The starting design is a minibinder, an 81-residue helical protein, modelled against carbonic anhydrase from Halodesulfovibrio. Enzymes of this family interconvert carbon dioxide and bicarbonate.

Target sequence: MRDRTPESALKALQEGNKRFVSNESAHPRSSYEHTIMAKELDQNFHAIATVVACSDSRVPVERIFDVGIMDTFVVRAAGNVIGIDQTGSVEYGVGVVETPLLVILGHTKCGAVQATIDKLAGDKAELTPSIHAILARIKPAVVNVLNRETELKGQSVLDASVEQNIWQGLHDLFMQSQLIRDKYTNGDVKIAGGVYDLHTGDVRWLDEKNISDVFAGVLFELKNNVK

Starting design: SEEEKAGLRAFALNRAFDYESNGDEIYDLLASSYDEIAAEDPAFAAGREEFDEALELLRRGDRASRAEARRALEEIFERIP

The two are predicted to dock like this:
Amino acid sequence: MRDRTPESALKALQEGNKRFVSNESAHPRSSYEHTIMAKELDQNFHAIATVVACSDSRVPVERIFDVGIMDTFVVRAAGNVIGIDQTGSVEYGVGVVETPLLVILGHTKCGAVQATIDKLAGDKAELTPSIHAILARIKPAVVNVLNRETELKGQSVLDASVEQNIWQGLHDLFMQSQLIRDKYTNGDVKIAGGVYDLHTGDVRWLDEKNISDVFAGVLFELKNNVK
Amino acid sequence: SEEEKAGLRAFALNRAFDYESNGDEIYDLLASSYDEIAAEDPAFAAGREEFDEALELLRRGDRASRAEARRALEEIFERIP
Repeated sequence: MRDRTPESALKALQEGNKRFVSNESAHPRSSYEHTIMAKELDQNFHAIATVVACSDSRVPVERIFDVGIMDTFVVRAAGNVIGIDQTGSVEYGVGVVETPLLVILGHTKCGAVQATIDKLAGDKAELTPSIHAILARIKPAVVNVLNRETELKGQSVLDASVEQNIWQGLHDLFMQSQLIRDKYTNGDVKIAGGVYDLHTGDVRWLDEKNISDVFAGVLFELKNNVK
Repeated sequence: SEEEKAGLRAFALNRAFDYESNGDEIYDLLASSYDEIAAEDPAFAAGREEFDEALELLRRGDRASRAEARRALEEIFERIP
């Protein structure tokens, strides 16, 4: 039985990413025989993490972390946004599969984040109403970055917005899910944010203080009925 | 409480500038929340005038004033433990 503590789960992802970056991938639990055995197994005793990631074809979650079949419960959407449907998937991963870790994974050169920046700058690209709904979830992150643009210390608006969008997704998840707020508060799940670098393959893990700051702000908004 | 302080700080720095809704309602909420904490925390009370000035900058609505307001709020919260 795999060790499934928050700490061991995060370590496994970090070590898997190191193997990925150094071209030393082990491809664990990836054989056809493991696919057959997975028909008999229950995720509840195997999956170590719920991972929210972008649908971008350049973001292969299992390869980035060098994990295999049944190791992660993956929730993918353009721009790694966390709307109601993604919230339901995360609640399933954390509450039903009971993964000890929840990762919100952004990536560099995210097209959805760039499209949101372009739209706010006046670009009139013809996108579908459903795509615009995705961009609307990203918009508060871009606005936040633009309000502090002179203080980015050389970081591009795109790179800063990719990071801020991770926190926007977490904000949306906490606002939408009492189950996730409870699991986080009780210590039943650890939450981590990371940025996958398309150029290097490395995942840069963000400061844990951001998680508690987002949560504190959510509690303030809920107490005061902020919409 | 420490939770209330953390919540106000997080909302003021990260969320208040992101909402397109109810300008006056958000500013009123920030002011009243600060007052509640300041009634029992001298460090907050000492920062009240600077906080009001930052809110006035935020109300102007232009990008330069909003950026200045954010910096002012950040400095205020950095001084308060």

The binder's helices 1, 2 and 4, and the loop after helix 1, face two helical stretches of the target and the loops that follow them. Helix 1 and helix 2 lie along the target's last helix, where the binder's L8, F11, L29 and S33 gather around the target's F220, and E4 pairs with K223. The loop reaches the target's other stretch, with F17 against N147 and E20 paired with K139. Helix 4 sits by the target's R148 to E151, where R63 pairs with E149 and R71 with E151.

All of this is computed: a model that predicts structures also scores each interface, and that score, not a laboratory test, decides whether an edit counts as better or worse. Each trial is compared with the working design, the best so far.

Trial 1: E20→M

E20 sits in the loop after helix 1, and its negative charge pairs with the target's positive K139. What happens if it becomes methionine, which is similar in length but uncharged?

The edit scores level with the working design, which stays as it was. M20 finds no steady partner on the target, and F17's backbone hydrogen bond to N147 goes too. The salt bridge to K139 probably adds little here, perhaps because it lies at the edge.

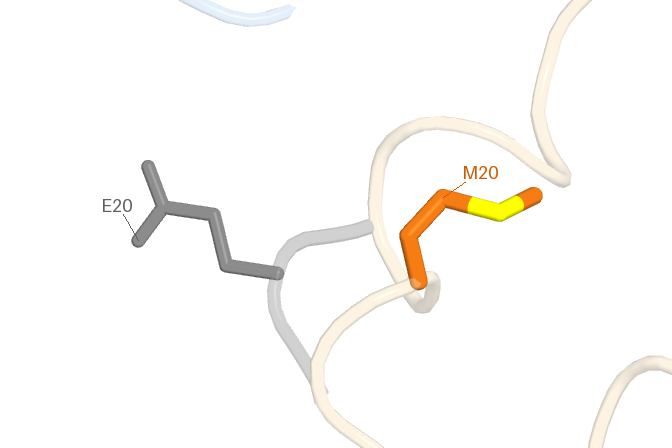
Close-up of E20→M, with the old side chain in gray and the new one in orange; target residues would be blue, but none is close enough to be drawn. These views use one predicted model apiece and draw its polar contacts as dashes; the text counts only contacts that most of the models share.

Trial 2: A10→S/F11→I/R63→H

A10, on helix 1, only grazes the target's D213 and G217. F11, beside it, lies against F220, E221 and V226. R63, on helix 4, pairs with E149. How do a small polar residue, a branched aliphatic one and a histidine do in their places?

The trio scores below the working design and is dropped. S10 does gain a hydrogen bond to the backbone of D213, and I11 still meets F220 and E221, though not V226. H63 loses the salt bridge and only brushes L146 and N147. The weaker charge of histidine may be part of the cost, but the trial doesn't separate the edits.

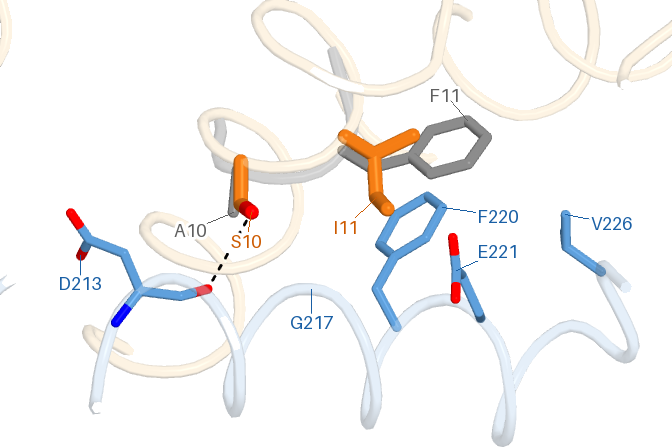
Close-up of A10→S and F11→I, with the target's D213, G217, F220, E221 and V226.

Trial 3: I26→F/R70→E/R71→N

I26, on helix 2, lightly touches the target's V226. On helix 4, R70 lies against R148 despite their like charges, while R71 forms a salt bridge with E151. Does reversing the charge at 70, with a neutral residue at 71 and a larger ring at 26, improve the fit?

This scores below the working design, which is kept. E70 does pair with R148, but it also comes near the like-charged E151. N71 and F26 hold nothing steadily. A likely reason is that the acidic E151 is better met by positive charge than by a neutral or negative side chain.

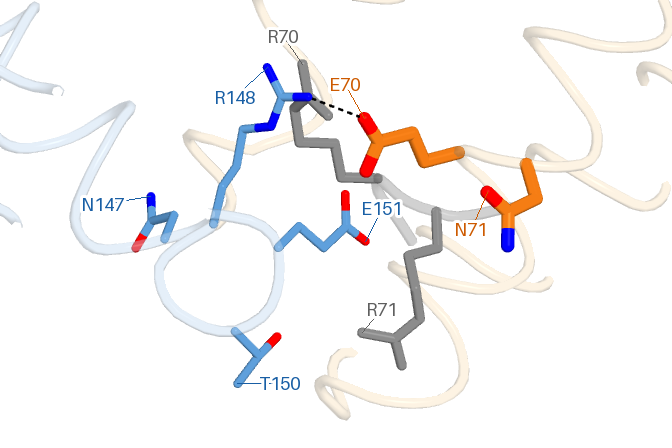
Close-up of R70→E and R71→N, with the target's N147, R148, T150 and E151.

Trial 4: E3→D

E3, near the start of helix 1, rests against the target's L219. Does it matter if the side chain is shortened while its charge is kept?

Hardly: the edit scores about even, and the working design is unchanged. D3 no longer reaches the target steadily. The contact with L219 seems to be worth little, as might be expected of a charged residue beside a greasy one.

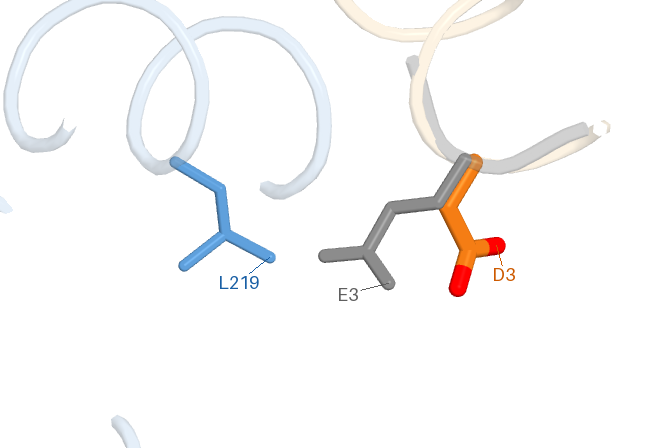
Close-up of E3→D, with the target's L219.

Trial 5: R66→F

R66, on helix 4, comes close to the target's N147 without settling on it. What would a flat, uncharged aromatic ring do there?

It scores above the working design and is carried forward, so F66 is now part of the design. The ring lies against N147, and elsewhere N14 gains side-chain hydrogen bonds to N144 and Q164. Since this edit was made alone, the predicted gain belongs to it. The likely reason is that the ring offers contact surface where the arginine had no charged partner.

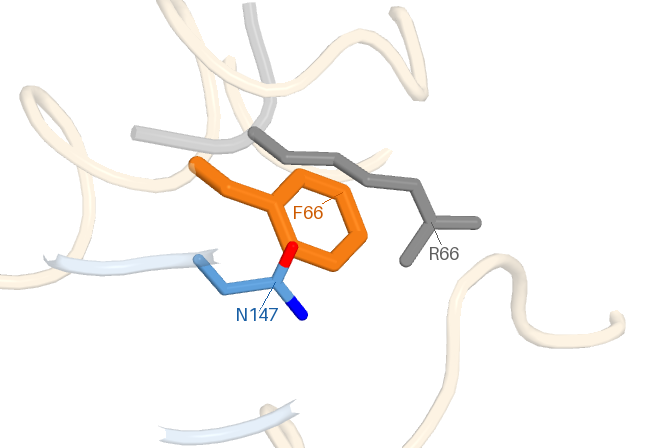
Close-up of R66→F, with the target's N147.

Trial 6: G7→S/D18→F/L29→V

G7, on helix 1, skims the target's A216, G217 and F220. D18, in the loop, touches P140 and hydrogen-bonds to N144. L29, on helix 2, lies against F220 and N224. Can a small hydroxyl, a large ring and a shorter aliphatic side chain do better?

The combination scores far below the working design and is set aside. Yet the new residues all make contact: S7 hydrogen-bonds to the backbone of A216 and touches F220, F18 covers P140 and V143, and V29 keeps both of its neighbors. N14's side-chain hydrogen bonds to N144 and Q164 disappear, as does D18's to N144. Lost polar contacts may contribute, but they don't clearly explain so large a drop.

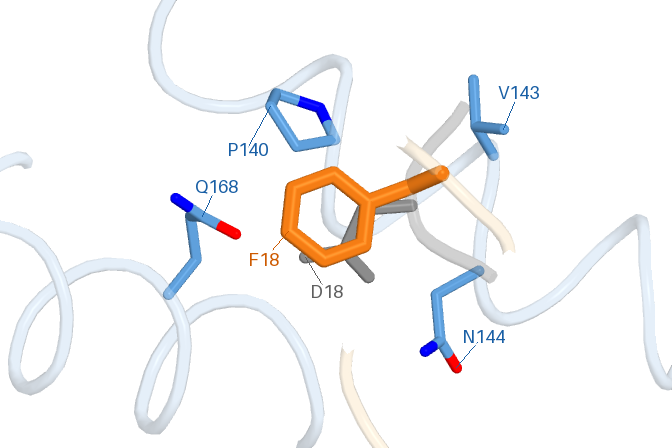
Close-up of D18→F, with the target's P140, V143, N144 and Q168.

Trial 7: L8→M/N14→T/R63→Q

L8, on helix 1, sits on the target's F220. N14, at the other end of that helix, hydrogen-bonds to N144 and Q164. R63 now hydrogen-bonds to the backbone of L146 and rests on L146 and N147. Are these three near-substitutes good enough?

No, the design falls far below the working one, which remains. M8 still covers F220, but T14 only grazes N144, and Q63 keeps its hydrogen bond while losing the contact with N147. Threonine's shorter side chain probably cannot replace asparagine's reach, though the edits at 8 and 63 may share the blame.

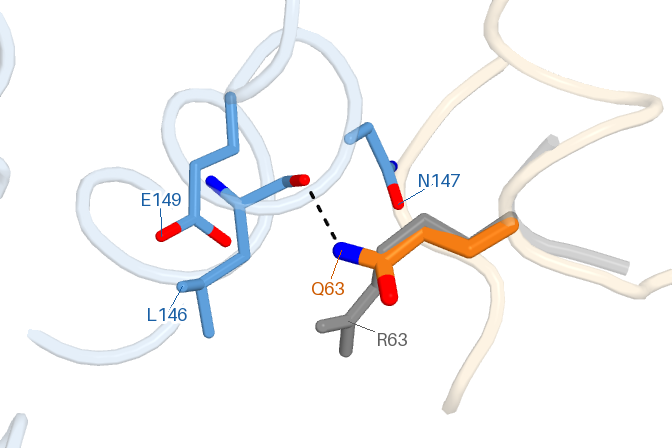
Close-up of R63→Q, with the target's L146, N147 and E149.

Trial 8: E3→A/L8→I/R63→E

Three familiar positions return: E3 against the target's L219, L8 against F220, and R63 on L146 and N147. What if position 63 turns negative, while 3 and 8 become smaller or branched?

The result is again far below the working design, so nothing is carried forward. I8 still meets F220, A3 touches nothing steadily, and E63 loses all its steady contacts. An acidic residue near the target's E149 is an unpromising match of charge, which may account for some of the drop.

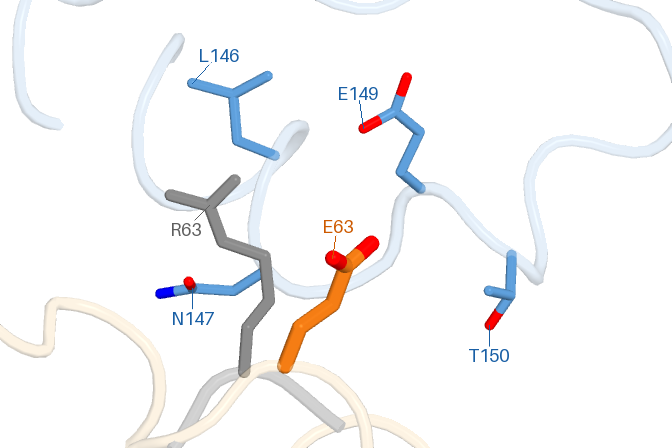
Close-up of R63→E, with the target's L146, N147, E149 and T150.

Trial 9: F17→R/L29→K/R71→P

F17, in the loop, makes a backbone hydrogen bond to the target's N147. L29 covers F220 and N224, and R71 pairs with E151. How does the interface take two new positive charges and a proline?

It scores below the working design, which stands. R17 keeps the backbone bond and touches N144 and R148, but R148 is also positive. K29 moves from F220 to N224 and V226, and P71 leaves E151 alone, although R70 picks up that salt bridge. Charge placed beside like charge or in a greasy spot is a plausible cause.

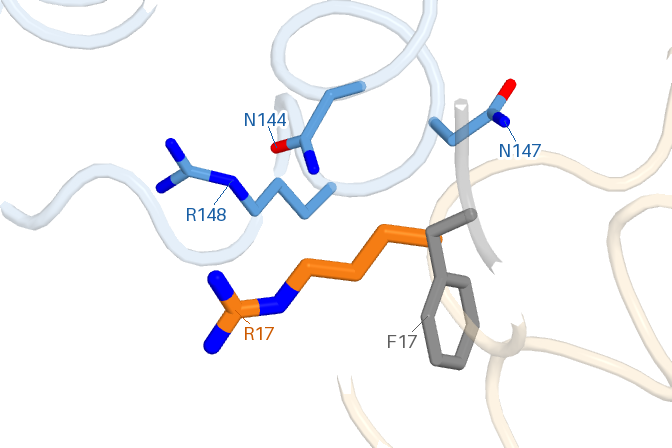
Close-up of F17→R, with the target's N144, N147 and R148.

Trial 10: A16→P/D62→T/A67→R

A16, in the loop, and D62, just before helix 4, touch nothing steadily. A67, on helix 4, brushes the target's N147 and T150. What do a proline, a threonine and a long arginine bring?

Together they score above the working design, and all three are carried forward. P16 settles on P140 and V143. R67 hydrogen-bonds to the backbone of L146, touches N147 and pairs with E149, while T62 still contacts nothing. The compact, nonpolar proline suits its nonpolar neighbors, but the trial cannot say which edit earns the gain.

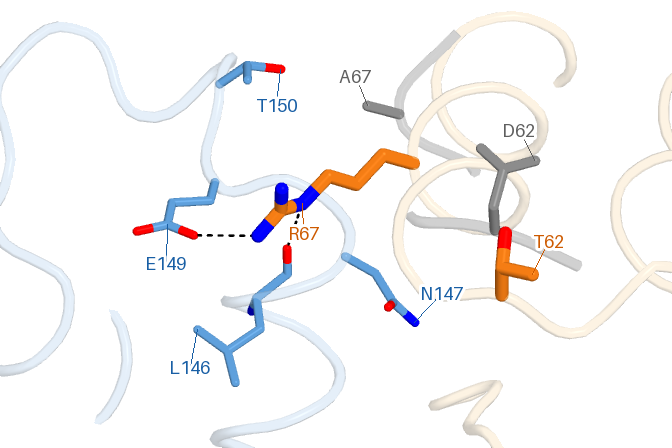
Close-up of D62→T and A67→R, with the target's L146, N147, E149 and T150.

Trial 11: A10→L/L29→F/R67→M

A10 now rests on the target's A216, L29 on F220 and N224, and R67 holds L146, N147 and E149. Would larger greasy side chains at 10 and 29, and an uncharged one at 67, strengthen the hold?

The trio scores far below the working design, which is retained. The model no longer places the binder with confidence, so the new contacts cannot be read. Added bulk beside A216 is one possible problem, and the lost charge at 67 is another.

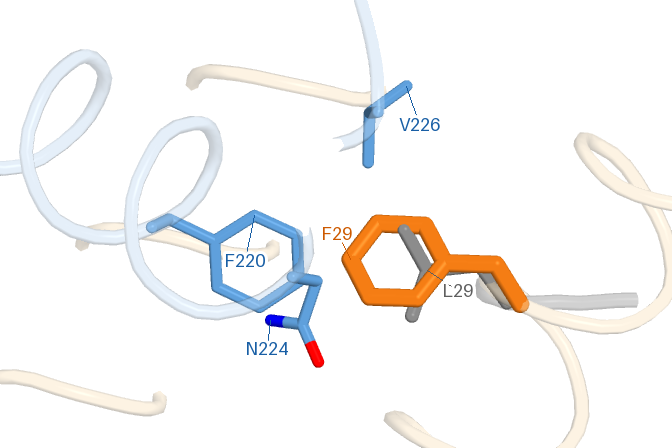
Close-up of L29→F, with the target's F220, N224 and V226.

Trial 12: S33→L/F66→L/R67→M

S33, on helix 2, touches the target's F220. F66 now only skims N147, and R67 keeps its contacts with L146, N147 and E149. Is a run of plain aliphatic side chains a good trade?

It is not: the score is far below, and the working design stays. Once more the predicted placement is too uncertain to read contacts from. M67 appears in both this trial and the last, but neither isolates it, so the cause remains open.

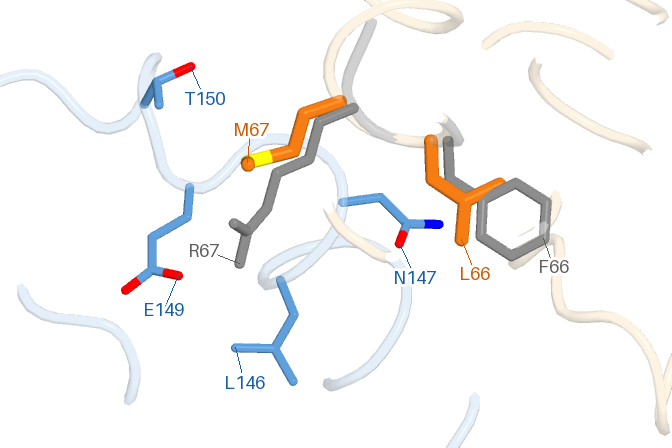
Close-up of F66→L and R67→M, with the target's L146, N147, E149 and T150.

Trial 13: R15→Y

R15, where helix 1 gives way to the loop, lies near the target's N147, E221, V226 and K227 without a firm contact. Does an aromatic ring make more of the place?

The score is much the same, and the working design is not replaced. Y15 makes only passing contact with N144, N147 and V226, while D18 gains a salt bridge with K139. Neither side chain appears to do much work here.

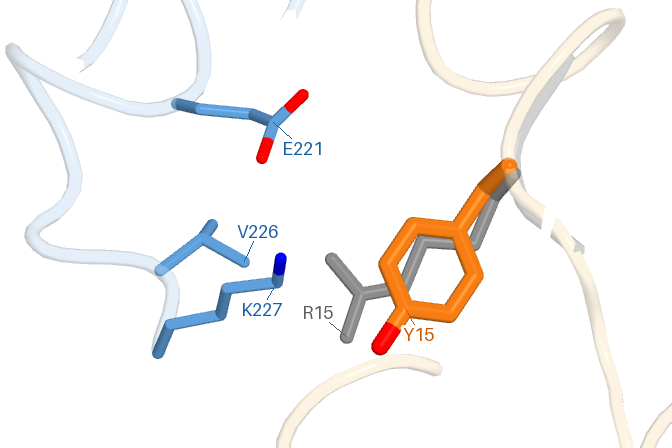
Close-up of R15→Y, with the target's E221, V226 and K227.

Trial 14: R67→A/E74→R/E78→A

R67 still holds the target's L146, N147 and E149. E74 and E78, further along helix 4, touch nothing steadily. What if position 67 returns to alanine, 74 switches from negative to positive, and 78 loses its charge?

This scores above the working design and replaces it, with all three edits kept. A67 merely brushes L146 and N147, and A78 touches nothing, but R74 forms a salt bridge with E151. That match of opposite charges is the likeliest source of the gain, though the edits were not tested apart.

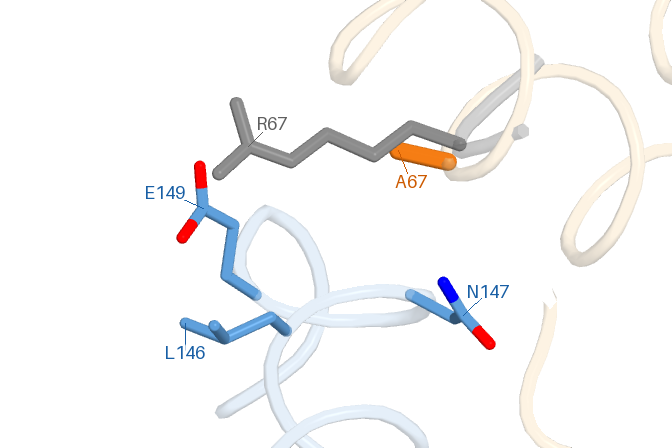
Close-up of R67→A, with the target's L146, N147 and E149.

Trial 15: S21→T/S33→A/A67→R

S21, in the loop, touches nothing steadily. S33 rests on the target's F220, and A67 brushes L146 and N147. Does bringing arginine back at 67 help, alongside two small changes?

The score drops far below the working design, which is kept. R67 regains its bonds to L146 and E149, and A33 still meets F220. Meanwhile R70 moves back beside the like-charged R148, and R71 loses a hydrogen bond to T150. The contacts don't settle why the drop is so large.

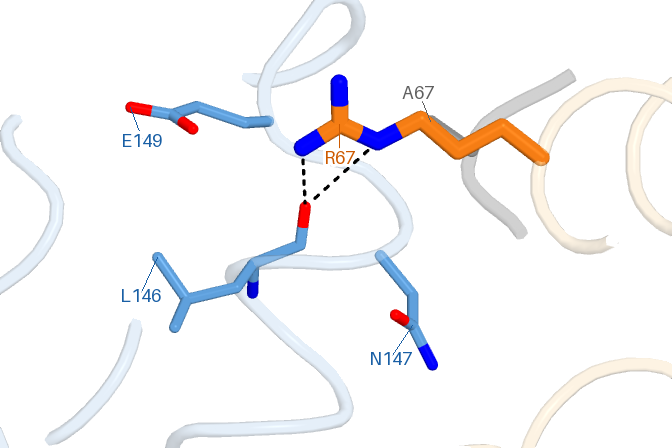
Close-up of A67→R, with the target's L146, N147 and E149.

Trial 16: P16→K/E20→Q/R74→S

P16 covers the target's P140 and V143, E20 pairs with K139, and R74 pairs with E151. Can polar side chains take over all three places?

They score far below the working design, so it stands. K16 is busy, touching P140 and H171 and pairing with E221, but Q20 and S74 hold nothing steadily. Losing the charge match at E151 may matter more than losing the one at K139, which made little difference in trial 1.

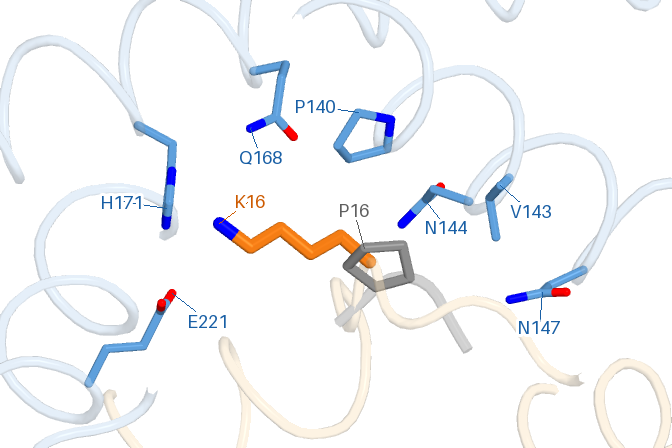
Close-up of P16→K, with the target's P140, V143, N144, N147, Q168, H171 and E221.

What the trials leave

The overall best is the design adopted in trial 14, which scores far above the start. It differs from it by A16→P, D62→T, R66→F, E74→R and E78→A, and position 67 is alanine, as at first.

Final design: SEEEKAGLRAFALNRPFDYESNGDEIYDLLASSYDEIAAEDPAFAAGREEFDEALELLRRGTRASFAEARRALREIFARIP

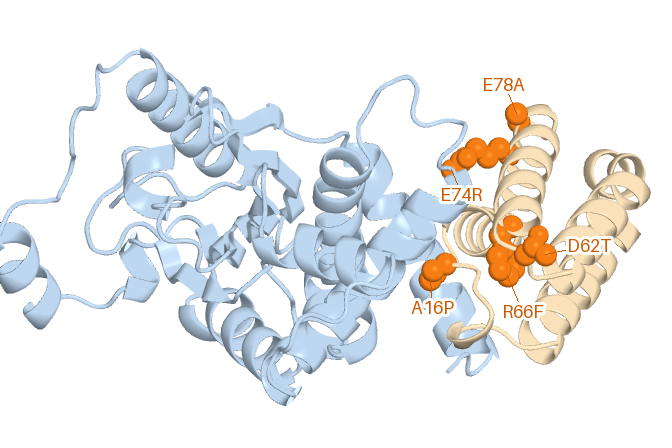
The whole final complex, with the target in pale blue, the binder in pale orange, and the side chains that differ from the start as orange spheres.

The predictions favor a binder that covers the target's F220 with nonpolar side chains and meets its charged loop with opposite charge. Around F220, L8, F11 and L29 form the greasy center, with S33 beside them. Every replacement tried at these positions came in a losing combination, even where contact with F220 survived, so keeping them is the safer choice, though none was tested alone. A10 is best left small, with the same doubt.

On helix 4, positive side chains suit the acidic E149 and E151. R63, R71 and R74 fill that role in the final design, and the neutral or negative replacements tried there all came in losing groups. More positive charge is not always better, since arginine at 67 appears in both a winning and a losing combination. At 66, the aromatic ring is the one gain seen in isolation.

In the loop, a compact nonpolar residue at 16 suits P140 and V143, and F17 is better kept than replaced by arginine, which lands near the positive R148. N14, which bonds to N144, is also worth keeping. Positions 3, 15 and 20 look more tolerant, as single edits there changed little.

What to avoid is charge facing like charge, polar or charged side chains in greasy spots, and trust in contacts alone: several edits gained bonds while the predicted interface got worse.